A glutamate sat on a helix of the target, an ABM domain-containing protein, putting a negative charge in a site that also held arginines, isoleucines and a loop proline. The binder was a nanobody, numbered here straight along its chain, like the target, rather than by an antibody scheme.

The target's sequence was: MEKTSVIRMWITNKKTREITAAMNESMVAFLSVAAENGCIGSTFAEDEERIIVYTMWSDEMTLENFRSSKEYQSHEGNIIQSFVAAGFEIPDDILFNSTATILFSN

The nanobody started as: EVQLLESGGGEVQPGGSLRLSCAASGFTISNYWMHWYRQAPGKQREWVSTILTSGGPVYAESVKGRFTISRDNAKNTLYLQMSSLRAEDTAVYYCARLSSDYGKIDVWGQGTLVTVKP

The two are predicted to dock like this:
């Protein structure tokens, strides 16, 4: 019933690698599906050291329902395989994989 | 109490096969990413394979095509089927659980030794 808006963070250590076409394709596909399942905002970004993904949700239950779905799990697998193919060491390169409560947003 | 217990290690000839088991207790393995790591003498521990919550496997390049990760959810047990073993596969093999929220291994097994004779 009541809403606790949340952000889901997925941040990886880029080291010397670059985002490949396969990584980009799998992530964009995942974020498109997240939008179909109640995600109200998302960002896929990088800096020199990290790859950074945020998804925003109006309530935690909607996020958790999506995260438990077969559709989420299938896309998660595709993303992880694309990262491994690019030379990422999973899980060692995962810096954050967590949910936080939104205290303020416009 | 959360525990992981590996078994199935032993001595094998090059080209041989072994199946490792990791019995989990105190949690349900299908709710976590589960991993195999290995550590050869004098080297750092290295990642070998992961099974995602979906059951999807992921492999390090050095073992892809030779090793198969799997699980039996009814027995709460993780497996690593190793084939075409080489001398460089000699190591203590560990199963591990990834914390769902922090991206870090929070449970390690005690390890099982695999020796591939040169």
């Amino acid at each position: 019933m009541e809403k606790t808006s949340v952000i889901r963070m997925w941040i990886t250590n880029k080291k010397t690698r670059e985002i490949t076409a396969a990584m980009n394709e799998s992530m964009v596909a995942f974020l498109s599906v997240a939008a179909e399942n109640g995600c109200i905002g998302s960002t896929f970004a990088e800096d020199e050291e990290r790859i950074i993904v945020y998804t925003m949700w109006s309530d935690e239950m909607t996020l958790e329902n999506f995260r438990s779905s077969k559709e989420y799990q299938s896309h998660e697998g595709n993303i992880i395989q694309s990262f491994v193919a690019a030379g990422f060491e999973i899980p060692d390169d995962i810096l954050f994989n967590s949910t936080a409560t939104i205290l303020f947003s416009n | 109490e959360v525990q992981l217990l590996e078994s199935g290690g032993g001595e094998v000839q090059p080209g041989g096969s072994l199946r490792l088991s990791c019995a989990a207790s105190g949690f349900t393995i299908s709710n976590y990413w589960m991993h195999w790591y290995r550590q050869a003498p004098g080297k750092q521990r290295e990642w070998v394979s992961t099974i995602l919550t979906s059951g999807g496997p992921v492999y390090a390049e050095s073992v892809k095509g030779r090793f198969t990760i799997s699980r039996d959810n009814a027995k709460n047990t993780l497996y690593l089927q190793m084939s075409s073993l080489r001398a460089e596969d000699t190591a203590v093999y560990y199963c591990a659980r990834l914390s769902s929220d922090y991206g870090k291994i929070d449970v390690w097994g005690q390890g099982t030794l695999v020796t591939v004779k040169p």

Every complex was a prediction, and every effect on binding was computed from the modelled interface rather than measured. Each round made replacements in the working design, the best nanobody up to that point. At first that was the starting sequence, which could not be placed on the target with confidence.

The first round, L52→T + S100→Y, ranked worse than the start. It traded a CDR2 leucine for a smaller, polar residue and put an aromatic ring into CDR3. Neither version had a reliable pose, so contacts could not explain the difference.

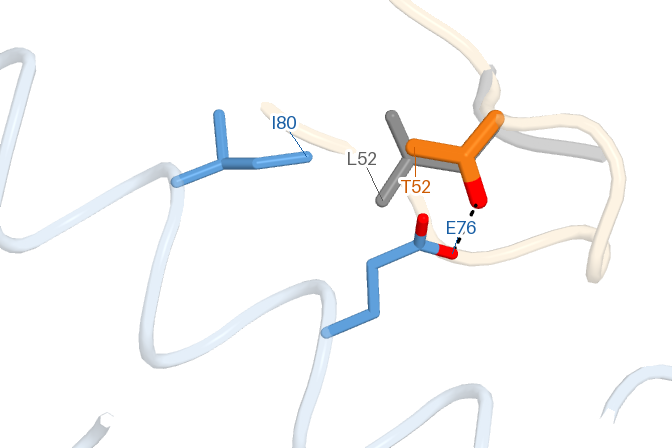
L52→T near target E76 and I80, with the old binder laid onto the new pose, the old side chain gray, the new one orange and target residues blue. Dashes in these pictures mark polar contacts in a single prediction; the text counts only contacts that most of the models share.

Next came W33→R + D101→L, which underperformed in silico. CDR1 exchanged a broad aromatic surface for a positive charge, while CDR3 lost a negative one. The more positive nanobody still found no settled position.

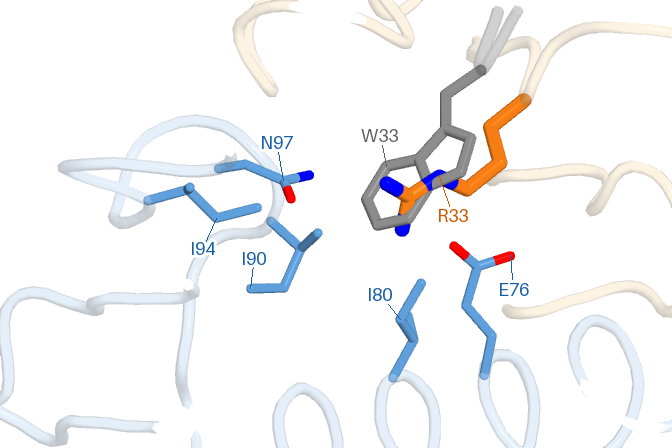
W33→R beside target E76, I80, I90, I94 and N97.

In round three, D101→T + G103→Y was computed to be unfavorable. Removing an acid and swapping a flexible glycine for tyrosine could have reshaped CDR3, but there was no dependable complex in which to check that.

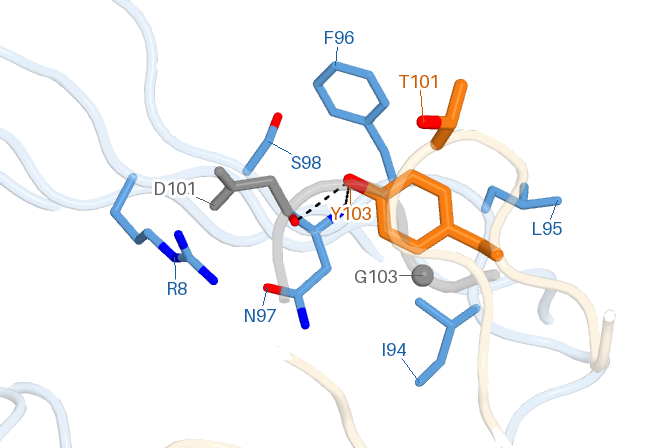
D101→T + G103→Y with target R8 and the stretch from I94 to S98.

V58→E, tried alone, was predicted to bind more weakly. A small hydrophobic side chain in CDR2 became a charged one, which is generally costly to bury. With the placement still uncertain, that was only a possible reason.

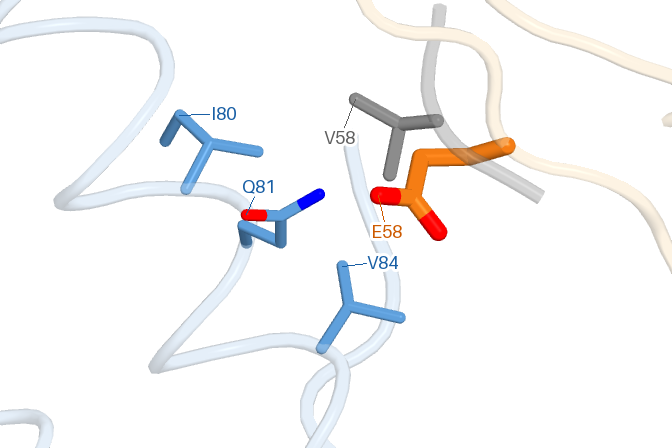
V58→E near target I80, Q81 and V84.

Round five combined T53→R + Y102→K + G103→S and ranked worse. It added a positive charge to both CDR2 and CDR3 and removed a glycine. No trustworthy pose emerged, and the three effects could not be separated.

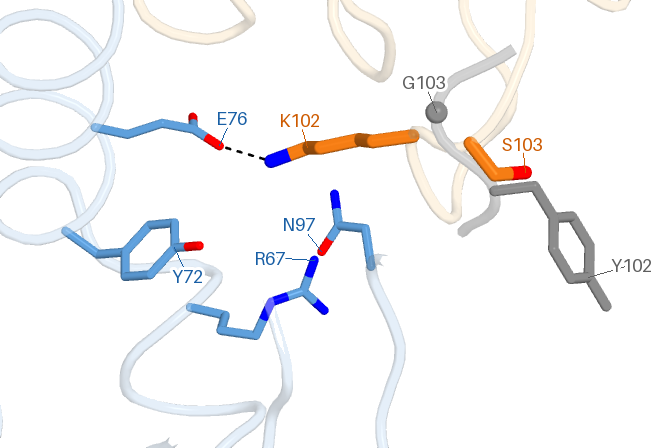
Y102→K + G103→S with target R67, Y72, E76 and N97, the old binder laid onto the new pose.

With L52→V + Y102→T + G103→V, the nanobody underperformed in silico. All three new side chains branched close to the backbone, which tends to restrict a loop's shape. The models offered no firm contacts to interpret, and the starting sequence remained the working design.

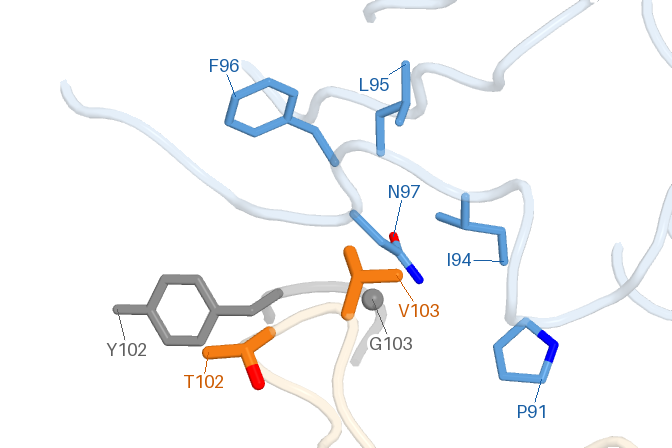
Y102→T + G103→V beside target P91 and I94 through N97.

Round seven made the single replacement T53→R, and it ranked better. The nanobody now took up a well-defined position. Its R53, in CDR2, formed a salt bridge with the target's helical glutamate, E76, and a hydrogen bond to the backbone of target R67. It also lay near the positive charge of R67, a cost that the two bonds apparently outweighed. Arginine's reach and charge, both missing from threonine, probably helped anchor the loop. R53 was carried forward.

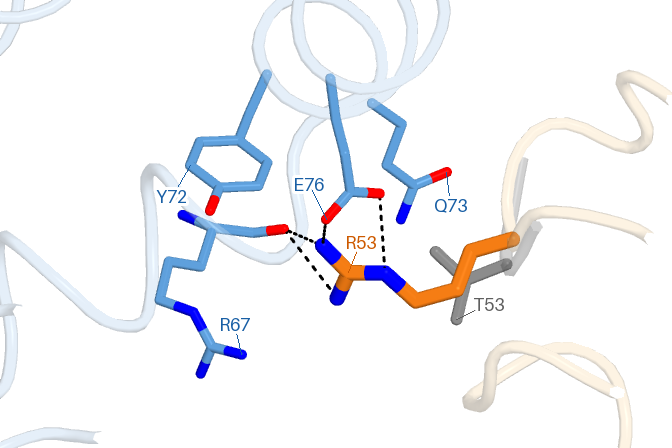
T53→R among target R67, Y72, Q73 and E76.

Against this new working design, R53→T + S100→D + Y102→K was computed to be unfavorable. The reversal removed the arginine that had paired with target E76, and the pose became uncertain again. That was a plausible cause, although the round also altered binder S100, whose backbone had bonded to target R8, and Y102, which had grazed target N97.

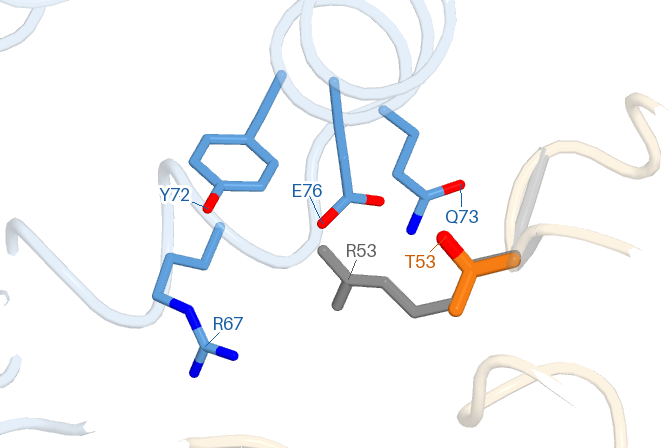
R53→T with target R67, Y72, Q73 and E76, the variant laid onto the earlier design's pose.

G103→S on its own ranked worse. The CDR3 glycine had only brushed target I94 and N97, yet with serine there the complex was no longer reliably placed. Such faint contacts did not explain the loss; perhaps the loop, in this sequence context, relied on glycine's flexibility.

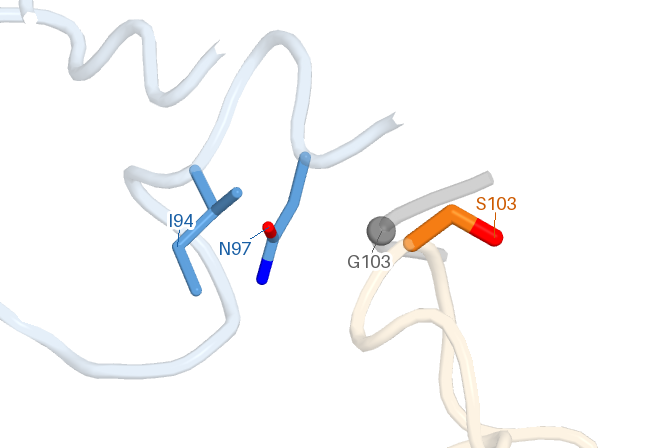
G103→S next to target I94 and N97.

Round ten, T50→R + D101→S, was predicted to bind far more weakly. Binder T50 had lightly touched target I90, and D101 had skimmed target N97 and S98. Afterwards no convincing pose remained. A long, charged arginine may have fitted poorly beside the hydrophobic I90, though losing the aspartate could also have mattered.

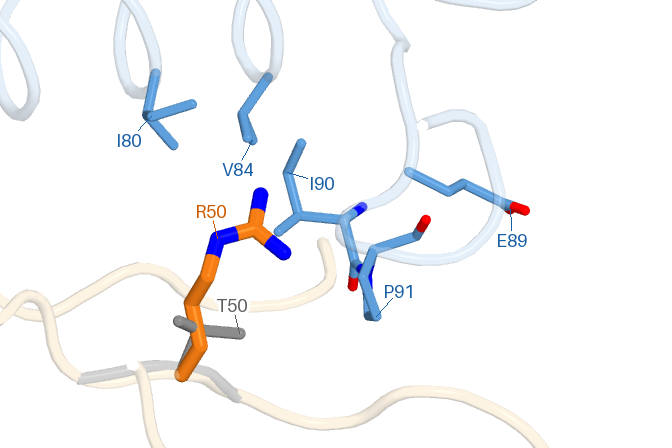
T50→R near target I80, V84, E89, I90 and P91, the variant laid onto the earlier design's pose.

The pair R53→K + Y102→E ranked far worse, and the defined pose disappeared. Lysine kept the positive charge at binder position 53, but lacked arginine's flat, branched head, which had reached both target E76 and the R67 backbone. Charge alone may therefore have been insufficient. The new CDR3 acid, replacing a tyrosine near target N97, was another possible cause.

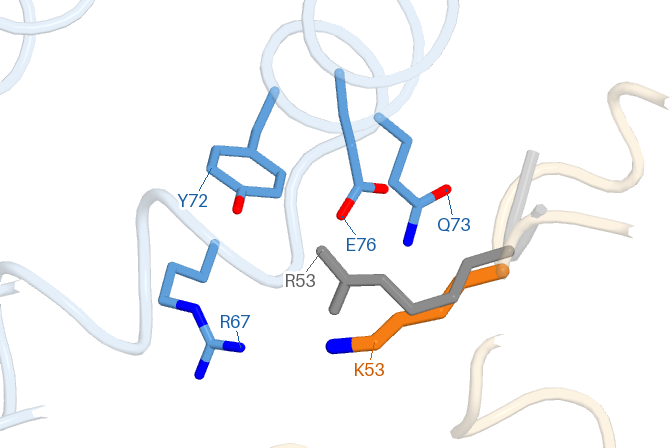
R53→K among target R67, Y72, Q73 and E76.

In round twelve, G56→T + Y102→K outperformed the working design in silico by a wide margin. Binder G56 had made no lasting contact, whereas threonine rested against target Q81, giving CDR2 more surface on the helix. K102 only grazed target N97 and S98, much as the tyrosine had grazed N97.

Elsewhere, binder T50 gained a hydrogen bond to the backbone of target I90, and binder G103 paired backbone to backbone with target N97. This suggested that the nanobody had settled more closely into the site. Neither replacement could take the credit alone, and both were kept.

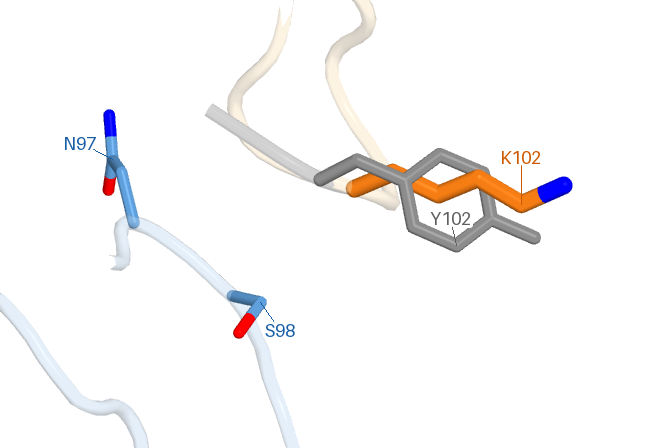
Y102→K beside target N97 and S98.

N31→S + S100→P left the ranking about level. Position 31 in CDR1 had no consistent contact with either side chain. In CDR3, the light touches of S100 gave way to hydrogen bonds from the P100 backbone to target R8 and R67, and binder D101 gained a salt bridge with R67. Binder I105, however, lost its packing against target P91. The gains and the loss may have cancelled, and the working design stayed as it was.

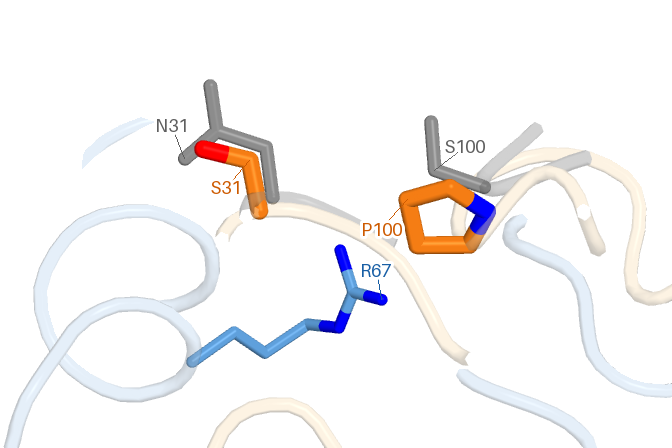
N31→S + S100→P, with target R67 drawn.

Round fourteen brought V58→L + K102→E, computed to be strongly unfavorable. Binder V58 had nestled against target I80, Q81 and V84; leucine kept I80 and V84 but lost Q81. The framework's W47 also lost its packing on target V84, E89 and I90, so the longer side chain may have wedged the surfaces apart. E102 made the same faint contacts as lysine, but its reversed charge could have contributed, since both rounds with a glutamate there fared very poorly.

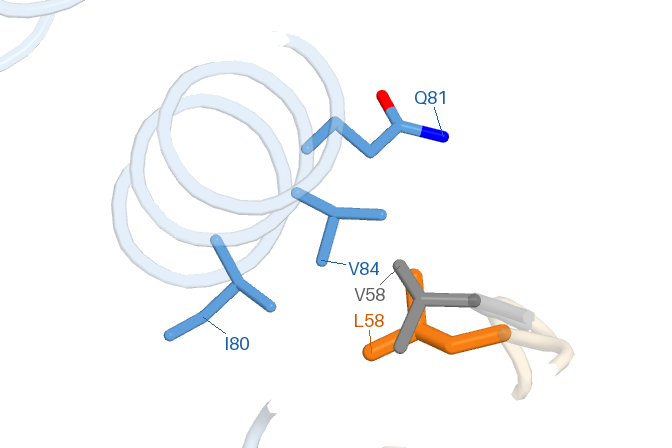
V58→L against target I80, Q81 and V84.

P57→T + S100→P + G103→S was predicted to bind more tightly. Binder T57, like the proline before it, scarcely met target Q81. The P100 backbone hydrogen-bonded to target R8, R67 and N97, perhaps because the rigid ring held its carbonyl toward those donors. Binder S103 gave up glycine's backbone bond with N97 and instead lay against target I94 and F96.

All three replacements entered the working design. Serine at 103 had ranked worse alone, and proline at 100 had been part of a tie, so their value seemed to depend on the surrounding sequence.

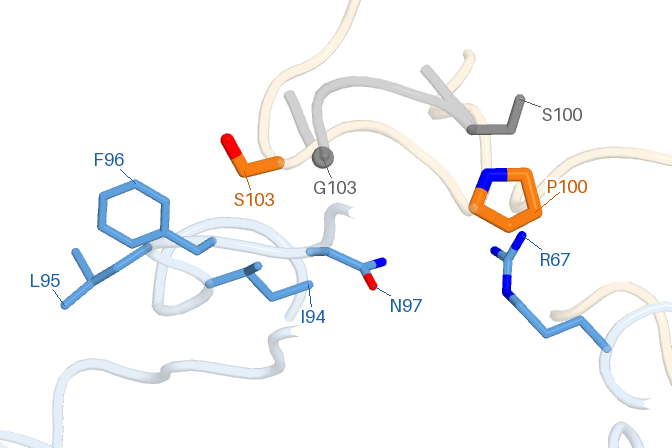
S100→P + G103→S with target R67 and I94 through N97.

Round sixteen, L52→I + Y59→R, underperformed in silico. Binder L52 had spanned target E76 and I80, while isoleucine met only E76, and binder P100 lost its bond to target N97. Position 59 stayed at the fringe of target V84 with either residue. Moving the branch point at 52 may have cost useful hydrophobic contact, though that change was not isolated.

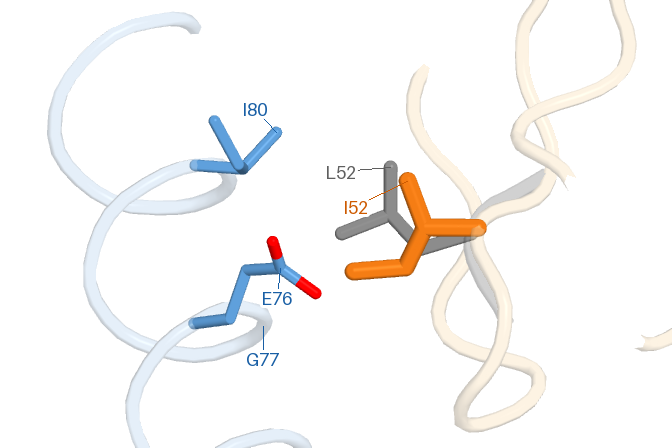
L52→I beside target E76, G77 and I80.

After R53→T + P100→D + S103→Q, the design ranked far worse. Binder T53 merely brushed target Q73, losing the links to E76 and R67, and D100 held no stable contact. Binder Q103 did pack against target N97 and bond to its backbone. However, binder K102 now sat near the like charge of target R67, while binder W33 and Y37 lost their packing on target I94 and P91, respectively. Removing two polar anchors together probably outweighed anything the glutamine added.

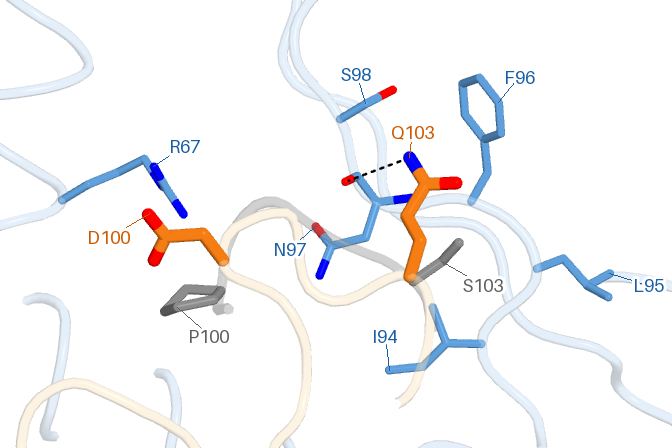
P100→D + S103→Q with target R67 and I94 through S98.

Two methionines, T50→M + S103→M, were computed to be unfavorable. Binder M50 leaned on target I80 but gave up threonine's hydrogen bond to the I90 backbone, and M103 spread over target P91, I94 and N97. Although binder T57 gained a backbone bond to target Q81, binder W33 came away from target I90 and I94, and binder H35 from target P91. The larger side chains appeared to make their contacts at the expense of CDR1.

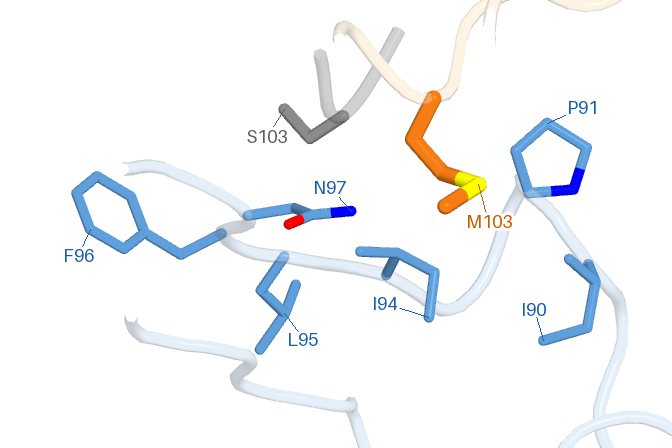
S103→M near target I90, P91 and I94 through N97.

Round nineteen, W33→N + T50→F + R53→Y, was predicted to bind far more weakly, with no reliable pose left. Binder W33 had hydrogen-bonded to target E76 while covering I80, I90 and I94, a surface too broad for asparagine. Phenylalanine lacked the hydroxyl of T50, and tyrosine could not replace the salt bridge of R53. Any of these losses might have been responsible.

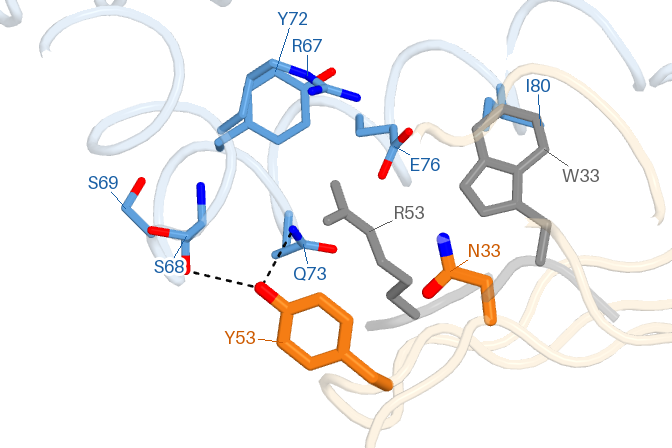
W33→N + R53→Y among target R67, Y72, Q73, E76 and I80.

The best design overall was the one from round fifteen, carrying T53→R + G56→T + P57→T + S100→P + Y102→K + G103→S. It ranked far better than the start and had a confidently predicted interface. It even contained all three replacements that had ranked worse together in round five, a reminder of how much context mattered.

Its sequence was: EVQLLESGGGEVQPGGSLRLSCAASGFTISNYWMHWYRQAPGKQREWVSTILRSGTTVYAESVKGRFTISRDNAKNTLYLQMSSLRAEDTAVYYCARLSPDKSKIDVWGQGTLVTVKP

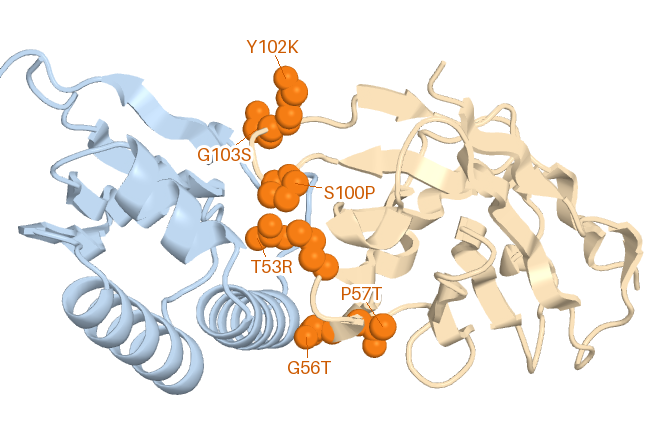
The whole final complex, with the target pale blue, the binder pale orange and the side chains that differ from the start as orange spheres.

What, then, did this target want? Along its helical side, the predictions favored an arginine at binder position 53, joining target E76 to the R67 backbone; this was the only gain traced to a single replacement. Around it they favored a large aromatic W33 over the target's isoleucines, closely fitting aliphatic L52 and V58 on target I80, and a small T56 against target Q81.

At the target's loop, the favored design bonded binder W47 and T50 to the I90 backbone and Y37 to D92, and surrounded target P91 with binder H35, Y37, L98 and I105. In CDR3, it offered the backbone of a rigid P100 to target R8, R67 and N97, an acidic D101 to R67, and a compact S103 to I94 and F96.

The predictions went against designs that gave up R53 or W33, put bulk at 50 or 103, altered L52 or V58, or placed an acid at 100 or 102. Most of those warnings came from combined replacements, so they were less certain for any one position. Overall, the models favored well-placed polar anchors around a snug hydrophobic patch, with neighbors small enough to leave both tryptophans seated.